Researcher: Which surface does this nanobody cover on its target, transcription elongation factor GreA from Pseudomonadota?

The target sequence, possibly a single domain, is MIDVTKMPNNGRVIFGATVTVLNLDSDEEQTYRIVGDDEADFKQNLISVNSPIARGLIGKEEDDVVVIKTPGGEVEFEVIKVEYL

The starting nanobody is EVQLQASGGGFVQPGGSLRLSCAASGSTSNIYGIGWFRQAPGKEREFVSAITNGRKVVSYYADSVKGRFTISRDNSKNTVYLQMNSLRAEDTATYYCAPYRPWLDDGRPLYWGQGTQVTVSS

Co-folded model of the target and the binder:
Amino acid sequence: MIDVTKMPNNGRVIFGATVTVLNLDSDEEQTYRIVGDDEADFKQNLISVNSPIARGLIGKEEDDVVVIKTPGGEVEFEVIKVEYL
Amino acid sequence: EVQLQASGGGFVQPGGSLRLSCAASGSTSNIYGIGWFRQAPGKEREFVSAITNGRKVVSYYADSVKGRFTISRDNSKNTVYLQMNSLRAEDTATYYCAPYRPWLDDGRPLYWGQGTQVTVSS
Repeated sequence: MIDVTKMPNNGRVIFGATVTVLNLDSDEEQTYRIVGDDEADFKQNLISVNSPIARGLIGKEEDDVVVIKTPGGEVEFEVIKVEYL
Repeated sequence: EVQLQASGGGFVQPGGSLRLSCAASGSTSNIYGIGWFRQAPGKEREFVSAITNGRKVVSYYADSVKGRFTISRDNSKNTVYLQMNSLRAEDTATYYCAPYRPWLDDGRPLYWGQGTQVTVSS
């Protein structure tokens, strides 16, 4: 497991990062922490690295726009903030 | 926990209409997305439609139902509706509603309520 607290925060989304995104369709911000499958708990906004949004977020930077394919179409998110907490 | 109950199924002729209801009770979850799914005998469960709760209400549809089905929400009744028009035989299935946010769930909600049967036949 990567310990993000020991890494300089360059604004890039990595495993373990805490990411605030803006859903460009709904204008709603959400904050998620990217974790492993065994740690996922969407009630606490702990999302699996294998979830659709996390797969699209890994490697992105603040201000990037990501497009997530879903069964009902594409959903766009803007990366607002990346934290290594 | 929130409990979701699907209802409103029935028999209808091709070209007909039905409106399904998904009523929420218990710990009401206005912050959840709610999705409709269906499963015909011998087929995999498939996504039908979803509606998300936020500053703006956003609706999602599978390509197979776009233009024929409309999802809506009545927050005063904690109920999501699926208006199904221009029904076809291939819409025959058991329909389920479940908590669902498309970008978080890999097409698979955490839990299901009981479904409601829709049968489209002459």

Modeller: It covers a hydrophobic patch with polar edges. Numbering runs sequentially along each chain, without an antibody scheme. In the binder's CDR3 loop, Trp103 lies against target Ile53, Val75 and Phe77, Leu104 meets target Tyr32 and Ile47, and Asp106 pairs with target Arg55. CDR2 reaches the acidic stretch from target Asp25 to Glu28. Every structure and binding outcome here is computed, and none is measured.

Researcher: What is the expected outcome of changing binder arginine 55 to tyrosine and arginine 101 to valine?

Modeller: Binding is predicted to improve, making this mutant the working design. Binder Arg55 only grazes the acidic stretch, whereas Tyr55 forms a backbone hydrogen bond to target Glu28. Binder Tyr32 also gains a bond to Glu28, while Val101 gives up the arginine's contact with target Phe42. The new bonds may explain the gain, but neither substitution can take sole credit.

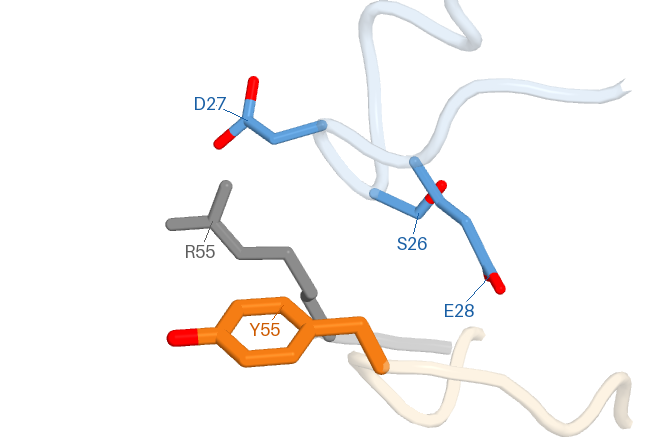
Arginine 55 to tyrosine, with the old side chain gray, the new one orange, and target Ser26, Asp27 and Glu28 blue. Each close-up shows one of several predicted models, with close polar atoms joined by dashes; the discussion ignores those that don't recur across predictions.

Researcher: Does valine 101 to phenylalanine leave affinity intact?

Modeller: No, predicted affinity drops sharply. Val101 has no consistent target contact, and with phenylalanine the nanobody cannot be placed reliably. A bulky ring may disturb the loop just ahead of Trp103.

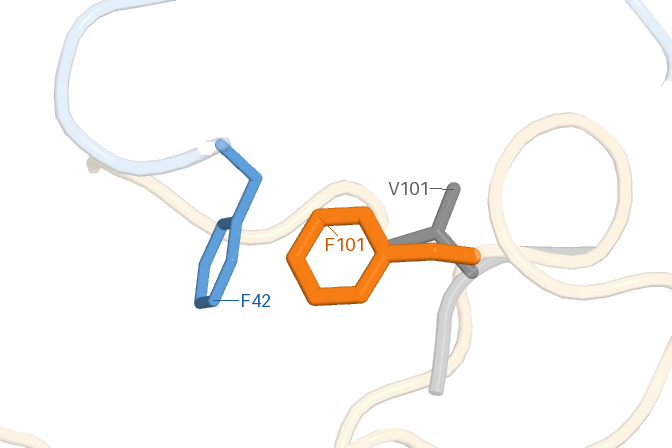
Valine 101 to phenylalanine, with target Phe42.

Researcher: Would tryptophan 103 to phenylalanine make binding worse or better?

Modeller: Much worse, by prediction. Phenylalanine keeps the backbone hydrogen bond with target Ile53 and the packing against Ile53, Val75 and Phe77, but loses the hydrogen bond to target Tyr32. That suggests the site favors the indole NH, and perhaps the larger ring too.

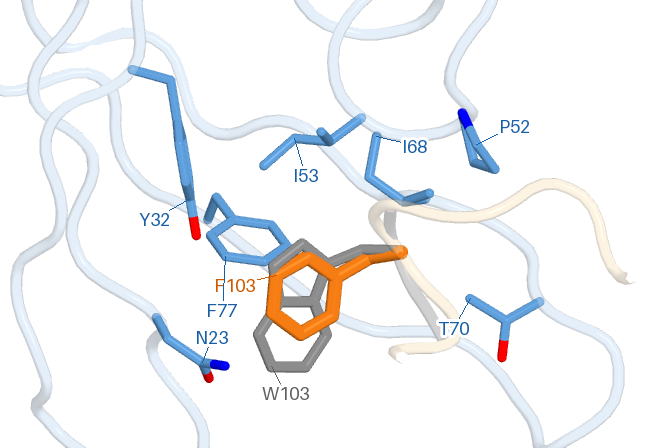
Tryptophan 103 to phenylalanine, among target residues including Tyr32, Ile53 and Phe77.

Researcher: Is the mutant with valine 58 to histidine and aspartate 105 to lysine a stronger binder?

Modeller: No, it is modelled as far weaker. Val58 rests against target Asp25 and Ser26, and Asp105 skims target Pro52. The mutant has no dependable placement, so contacts cannot show whether the new ring or the charge reversal is responsible.

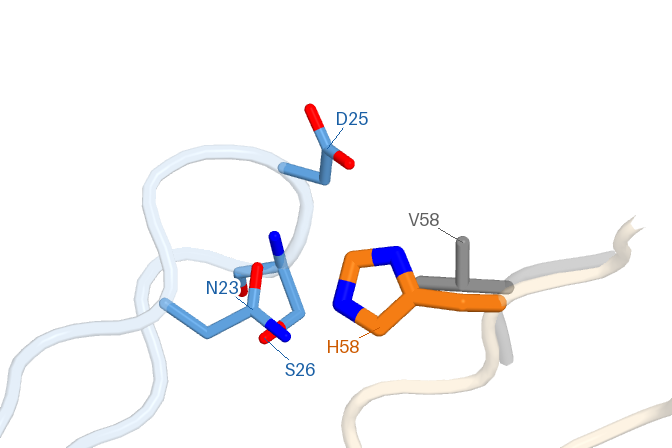
Valine 58 to histidine, overlaid on the earlier pose beside target Asn23, Asp25 and Ser26.

Researcher: Is binding worse or better with serine 29 to phenylalanine?

Modeller: Better in the prediction, and the substitution is carried forward. Ser29, in CDR1, makes no lasting contact, while Phe29 reaches target Lys43. An aromatic face can lie along a lysine's hydrocarbon chain or attract its charge, which plausibly extends the interface.

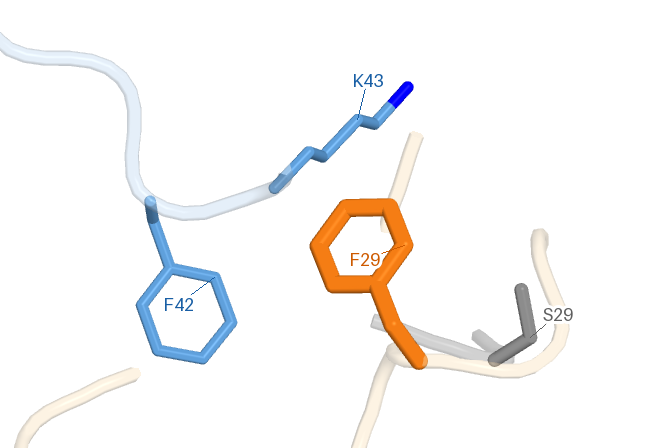
Serine 29 to phenylalanine, with target Phe42 and Lys43.

Researcher: Is phenylalanine 29 to aspartate tolerated without loss of affinity?

Modeller: No, a large loss is predicted. Despite its opposite charge, aspartate fails to engage target Lys43. Binder Tyr32 and Tyr100 gain hydrogen bonds elsewhere, but binder Tyr60 leaves target Val75. The new bonds apparently cannot replace the lost packing.

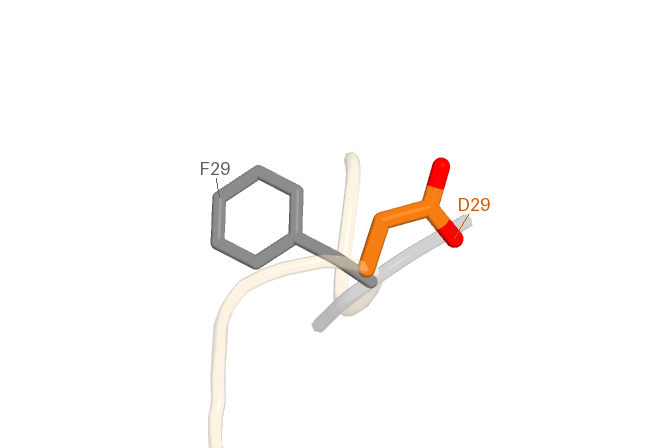
Phenylalanine 29 to aspartate, with the old binder overlaid on the new pose and no target residue close enough to draw.

Researcher: What should we expect from leucine 104 to glutamine?

Modeller: Severely impaired binding is expected. In the working design, Leu104 nestles against target Tyr32 and Phe42, and glutamine leaves the binding arrangement uncertain. A polar amide probably suits those aromatic surfaces poorly, since burying it costs hydrogen bonds to water.

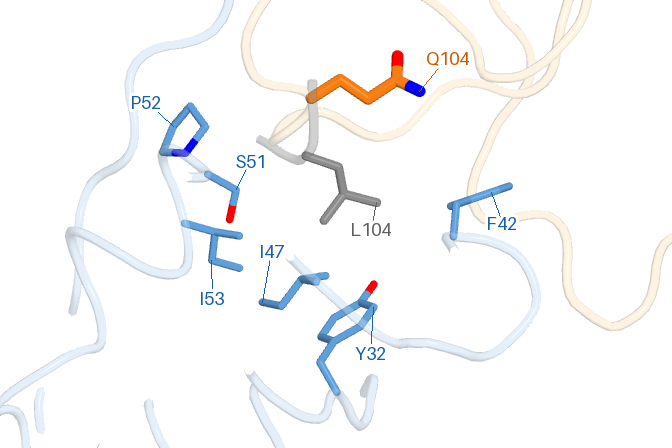
Leucine 104 to glutamine, among target residues including Tyr32, Phe42 and Ile47.

Researcher: Does affinity survive proline 102 to valine together with aspartate 106 to glycine?

Modeller: No, computed affinity falls steeply. The nanobody shifts, position 102 moves from target Thr70 to Phe42, and the salt bridge to target Arg55 disappears. Trp103 also loses its bond to target Tyr32, although new contacts form elsewhere. Both substitutions allow more backbone freedom, so they may loosen CDR3.

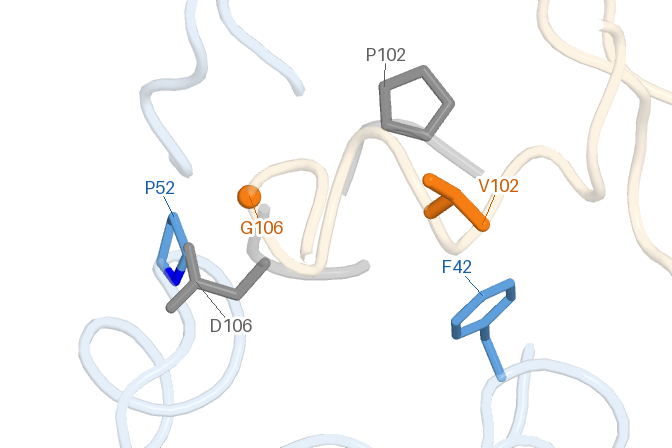
Proline 102 to valine and aspartate 106 to glycine, with the old binder overlaid on the new pose near target Phe42 and Pro52.

Researcher: Would glycine 54 to lysine with aspartate 105 to leucine help or hurt?

Modeller: It is predicted to hurt binding. Gly54 brushes target Glu28, but lysine finds no stable partner there. Leu105, like the aspartate, hardly reaches target Pro52. These small contact changes do not explain the decline.

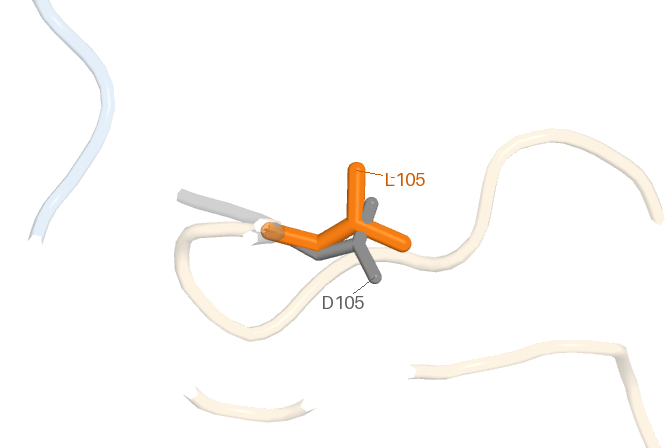
Aspartate 105 to leucine, with no target residue near enough to draw.

Researcher: Do phenylalanine 29 to tyrosine and valine 58 to phenylalanine give a stronger binder?

Modeller: No, a much weaker one is predicted. The original residues meet target Lys43 and the Asp25–Ser26 loop, respectively, and the mutant yields no trustworthy complex. Both mutants with a ring at 58 fare badly, hinting at crowding, but each carries a second substitution.

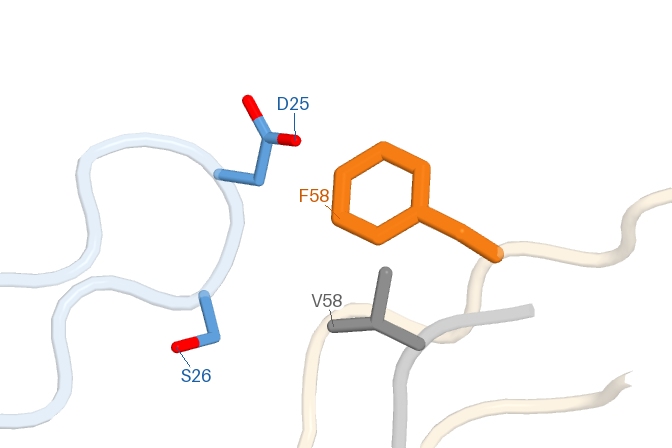
Valine 58 to phenylalanine, with target Asp25 and Ser26.

Researcher: Is binding worse or better with leucine 110 to alanine?

Modeller: Neither; predicted binding is about the same. Neither side chain holds a contact with the target, so this part of CDR3 seems to contribute little directly. The working design keeps leucine.

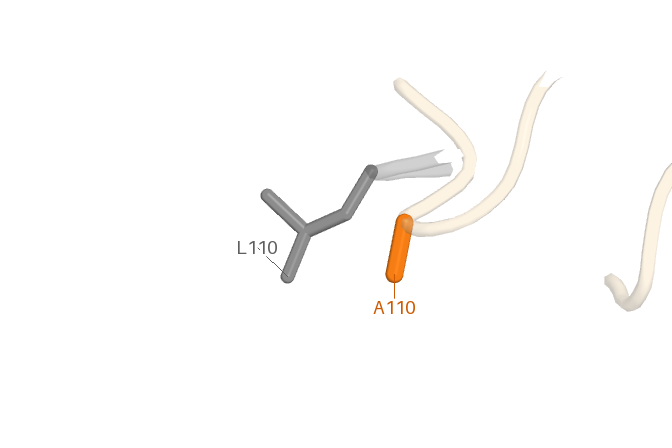
Leucine 110 to alanine, with no target residue within drawing range.

Researcher: Is leucine 104 to glycine tolerated?

Modeller: No, modelled affinity drops heavily. Glycine removes the side chain that meets target Tyr32 and Phe42, and no convincing placement remains. Together with the glutamine result, this suggests a need for hydrophobic bulk.

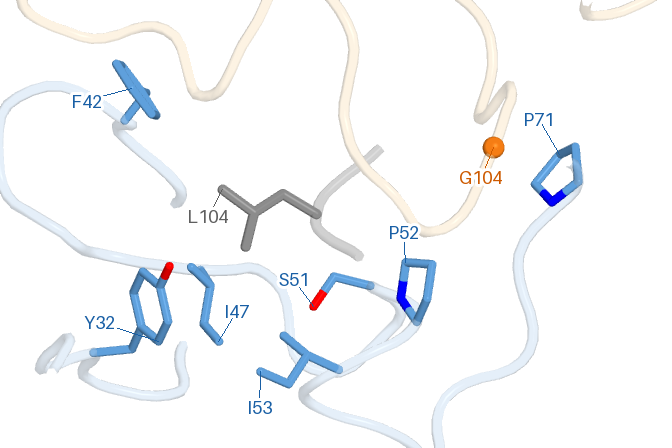
Leucine 104 to glycine, overlaid on the earlier pose among target residues including Tyr32, Phe42 and Ile47.

Researcher: What is the outlook for asparagine 53 to valine with glycine 54 to tyrosine?

Modeller: Binding is expected to be impaired. Binder position 53 has no regular partner either way, while Tyr54 gains packing against target Gln30 and a hydrogen bond to target Tyr32. However, binder Lys56 trades its salt bridge with target Asp27 for other contacts, and Val58 leaves target Asp25. Rearranging CDR2 may cost more than the tyrosine adds.

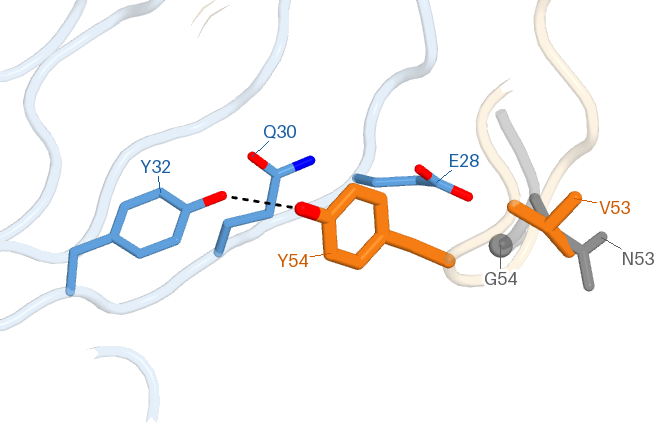
Asparagine 53 to valine and glycine 54 to tyrosine, with target Glu28, Gln30 and Tyr32.

Researcher: Does proline 102 to glutamine preserve affinity?

Modeller: No, the prediction is far worse. Glutamine keeps the contact with target Thr70 and even adds a hydrogen bond to it, so contacts do not account for the loss. Proline's ring may matter because it holds the backbone in shape beside Trp103.

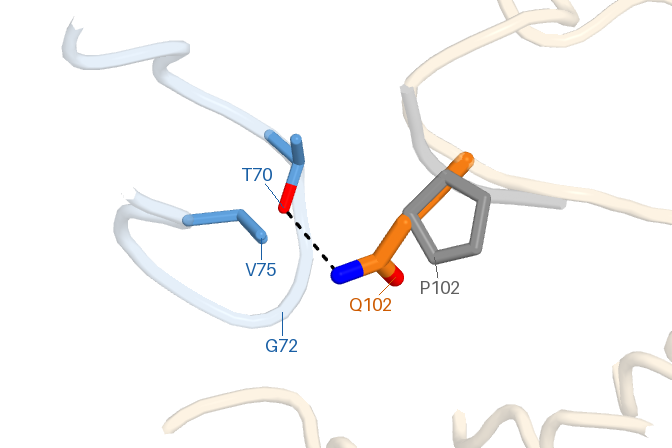
Proline 102 to glutamine, with target Thr70, Gly72 and Val75.

Researcher: Would aspartate 105 to isoleucine and aspartate 106 to serine make binding worse or better?

Modeller: Worse, as modelled. Ile105 stays on the fringe of the interface. Ser106 leans on target Pro52 but loses the salt bridge to target Arg55, and Leu104 slips off target Phe42. The missing charge pair is a plausible cause, though it is not isolated here.

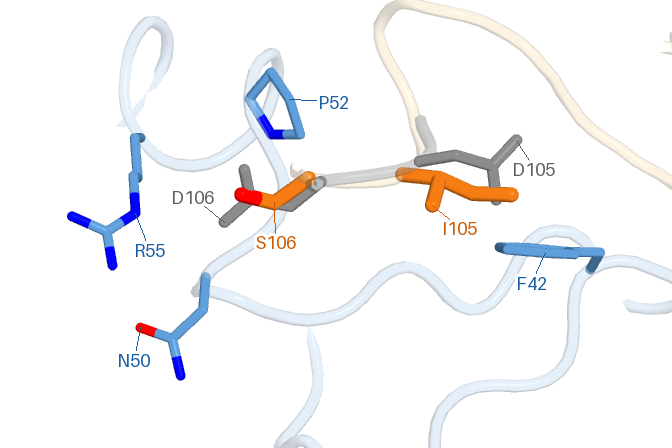
Aspartate 105 to isoleucine and aspartate 106 to serine, with target Phe42, Asn50, Pro52 and Arg55.

Researcher: Is the tyrosine 100 to valine mutant stronger?

Modeller: No, it is predicted to be far weaker. Tyr100 only grazes target Pro71, yet valine leaves the complex poorly defined. So light a contact explains little, and the ring may instead support the binder's own loop.

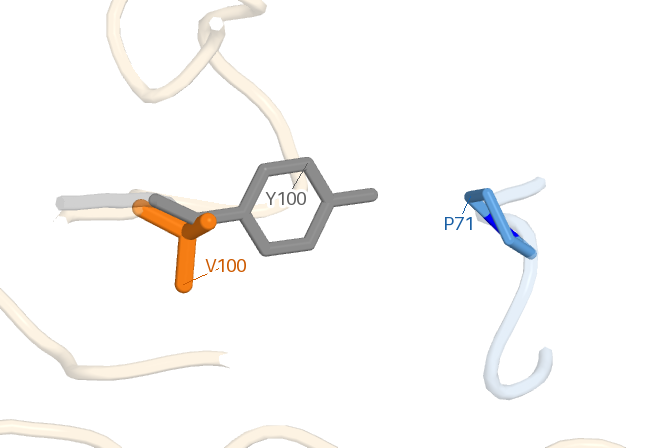
Tyrosine 100 to valine, with target Pro71.

Researcher: And is tyrosine 100 to phenylalanine worse or better?

Modeller: Neither, with computed binding roughly unchanged. The faint contact with target Pro71 fades at no evident cost. Set beside valine, this suggests that the aromatic ring matters and the hydroxyl is dispensable. Tyr100 stays in the working design.

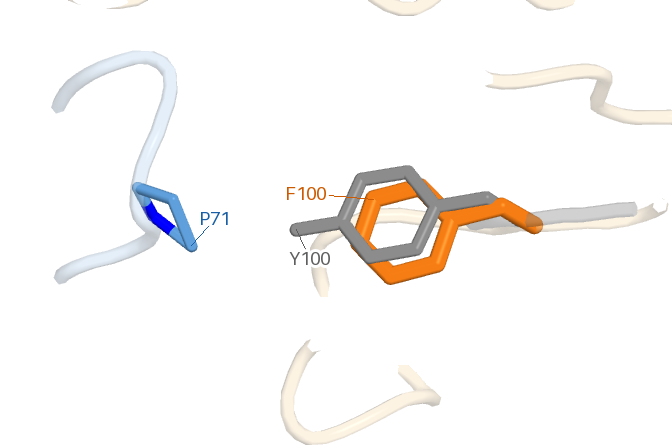
Tyrosine 100 to phenylalanine, with target Pro71.

Researcher: Are asparagine 53 to glycine and valine 101 to leucine tolerated?

Modeller: No, predicted affinity declines. Binder position 53 still lacks a target partner, and Leu101 gains contact with target Phe42, so the interface offers no clear reason. Extra bulk at 101 would fit the phenylalanine result, but glycine could also loosen CDR2.

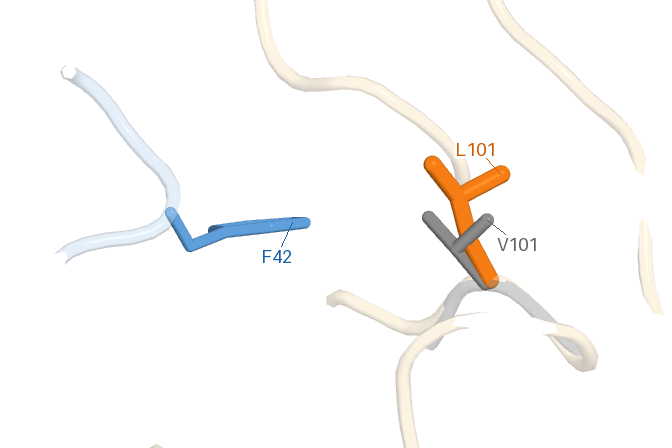
Valine 101 to leucine, with target Phe42.

Researcher: What is expected from valine 58 to methionine with leucine 104 to isoleucine?

Modeller: Improved binding is predicted, and both substitutions are kept. Met58 retains the contacts with target Asp25 and Ser26. Ile104 holds target Tyr32 and Phe42 while adding Ile47, and binder Val101 now meets Phe42. Isoleucine's branching may fit this hydrophobic patch more closely, although its effect cannot be separated from methionine's.

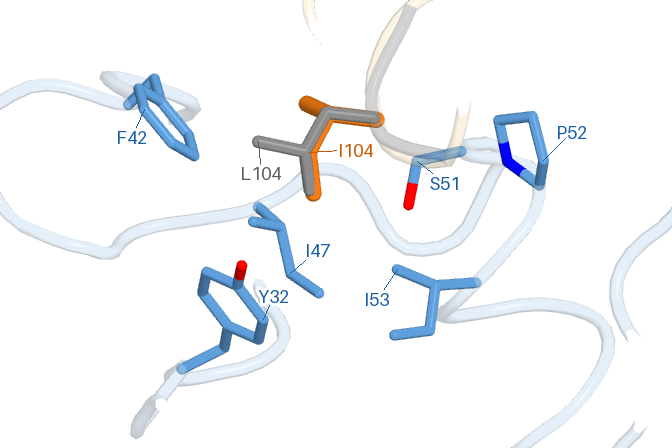
Leucine 104 to isoleucine, among target residues including Tyr32, Phe42 and Ile47.

Researcher: Which design is best overall?

Modeller: That last mutant, which has a confidently modelled interface and is predicted to bind far better than the start. It carries Phe29, Tyr55, Met58, Val101 and Ile104.

Its sequence is EVQLQASGGGFVQPGGSLRLSCAASGSTFNIYGIGWFRQAPGKEREFVSAITNGYKVMSYYADSVKGRFTISRDNSKNTVYLQMNSLRAEDTATYYCAPYVPWIDDGRPLYWGQGTQVTVSS

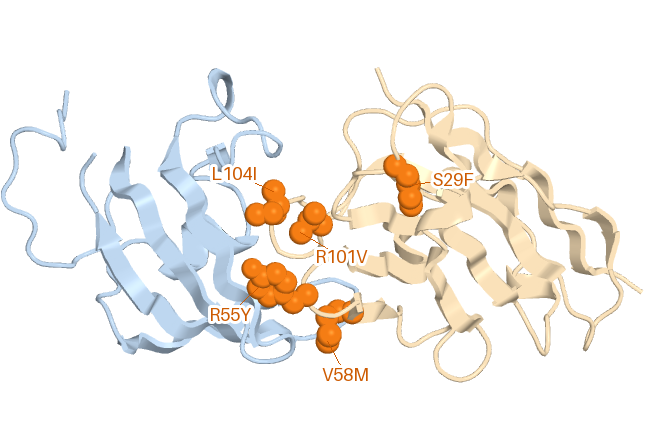
The final complex, with the target pale blue, the binder pale orange and side chains that differ from the start as orange spheres.

Researcher: What does this target want from a binder?

Modeller: The predictions favor a well-shaped hydrophobic CDR3 tip. Trp103 covers target Ile53, Val75 and Phe77 while hydrogen bonding to target Tyr32. Position 104 calls for a branched hydrophobic side chain against target Tyr32, Phe42 and Ile47. An aromatic ring at 100, a compact valine at 101 and proline at 102 appear to support that tip, and Asp106 supplies a negative charge for target Arg55.

Around it, binder Tyr32 and Tyr55 meet target Glu28, Lys56 pairs with target Asp27, Met58 covers target Asp25 and Ser26, and framework Phe47 rests on target Pro71 and Gly72. Phenylalanine is favored at binder position 29, although its contact with target Lys43 is not evident in the final complex.

The predictions argue against aspartate at binder position 29, valine at 100, phenylalanine at 101 or 103, replacing Pro102, and glutamine or glycine at 104. Rings at 58, large residues at 54 and loss of either aspartate at 105 or 106 also look unfavorable, though that evidence comes only from paired substitutions. An added contact seems worth having only when the loops keep their existing fit.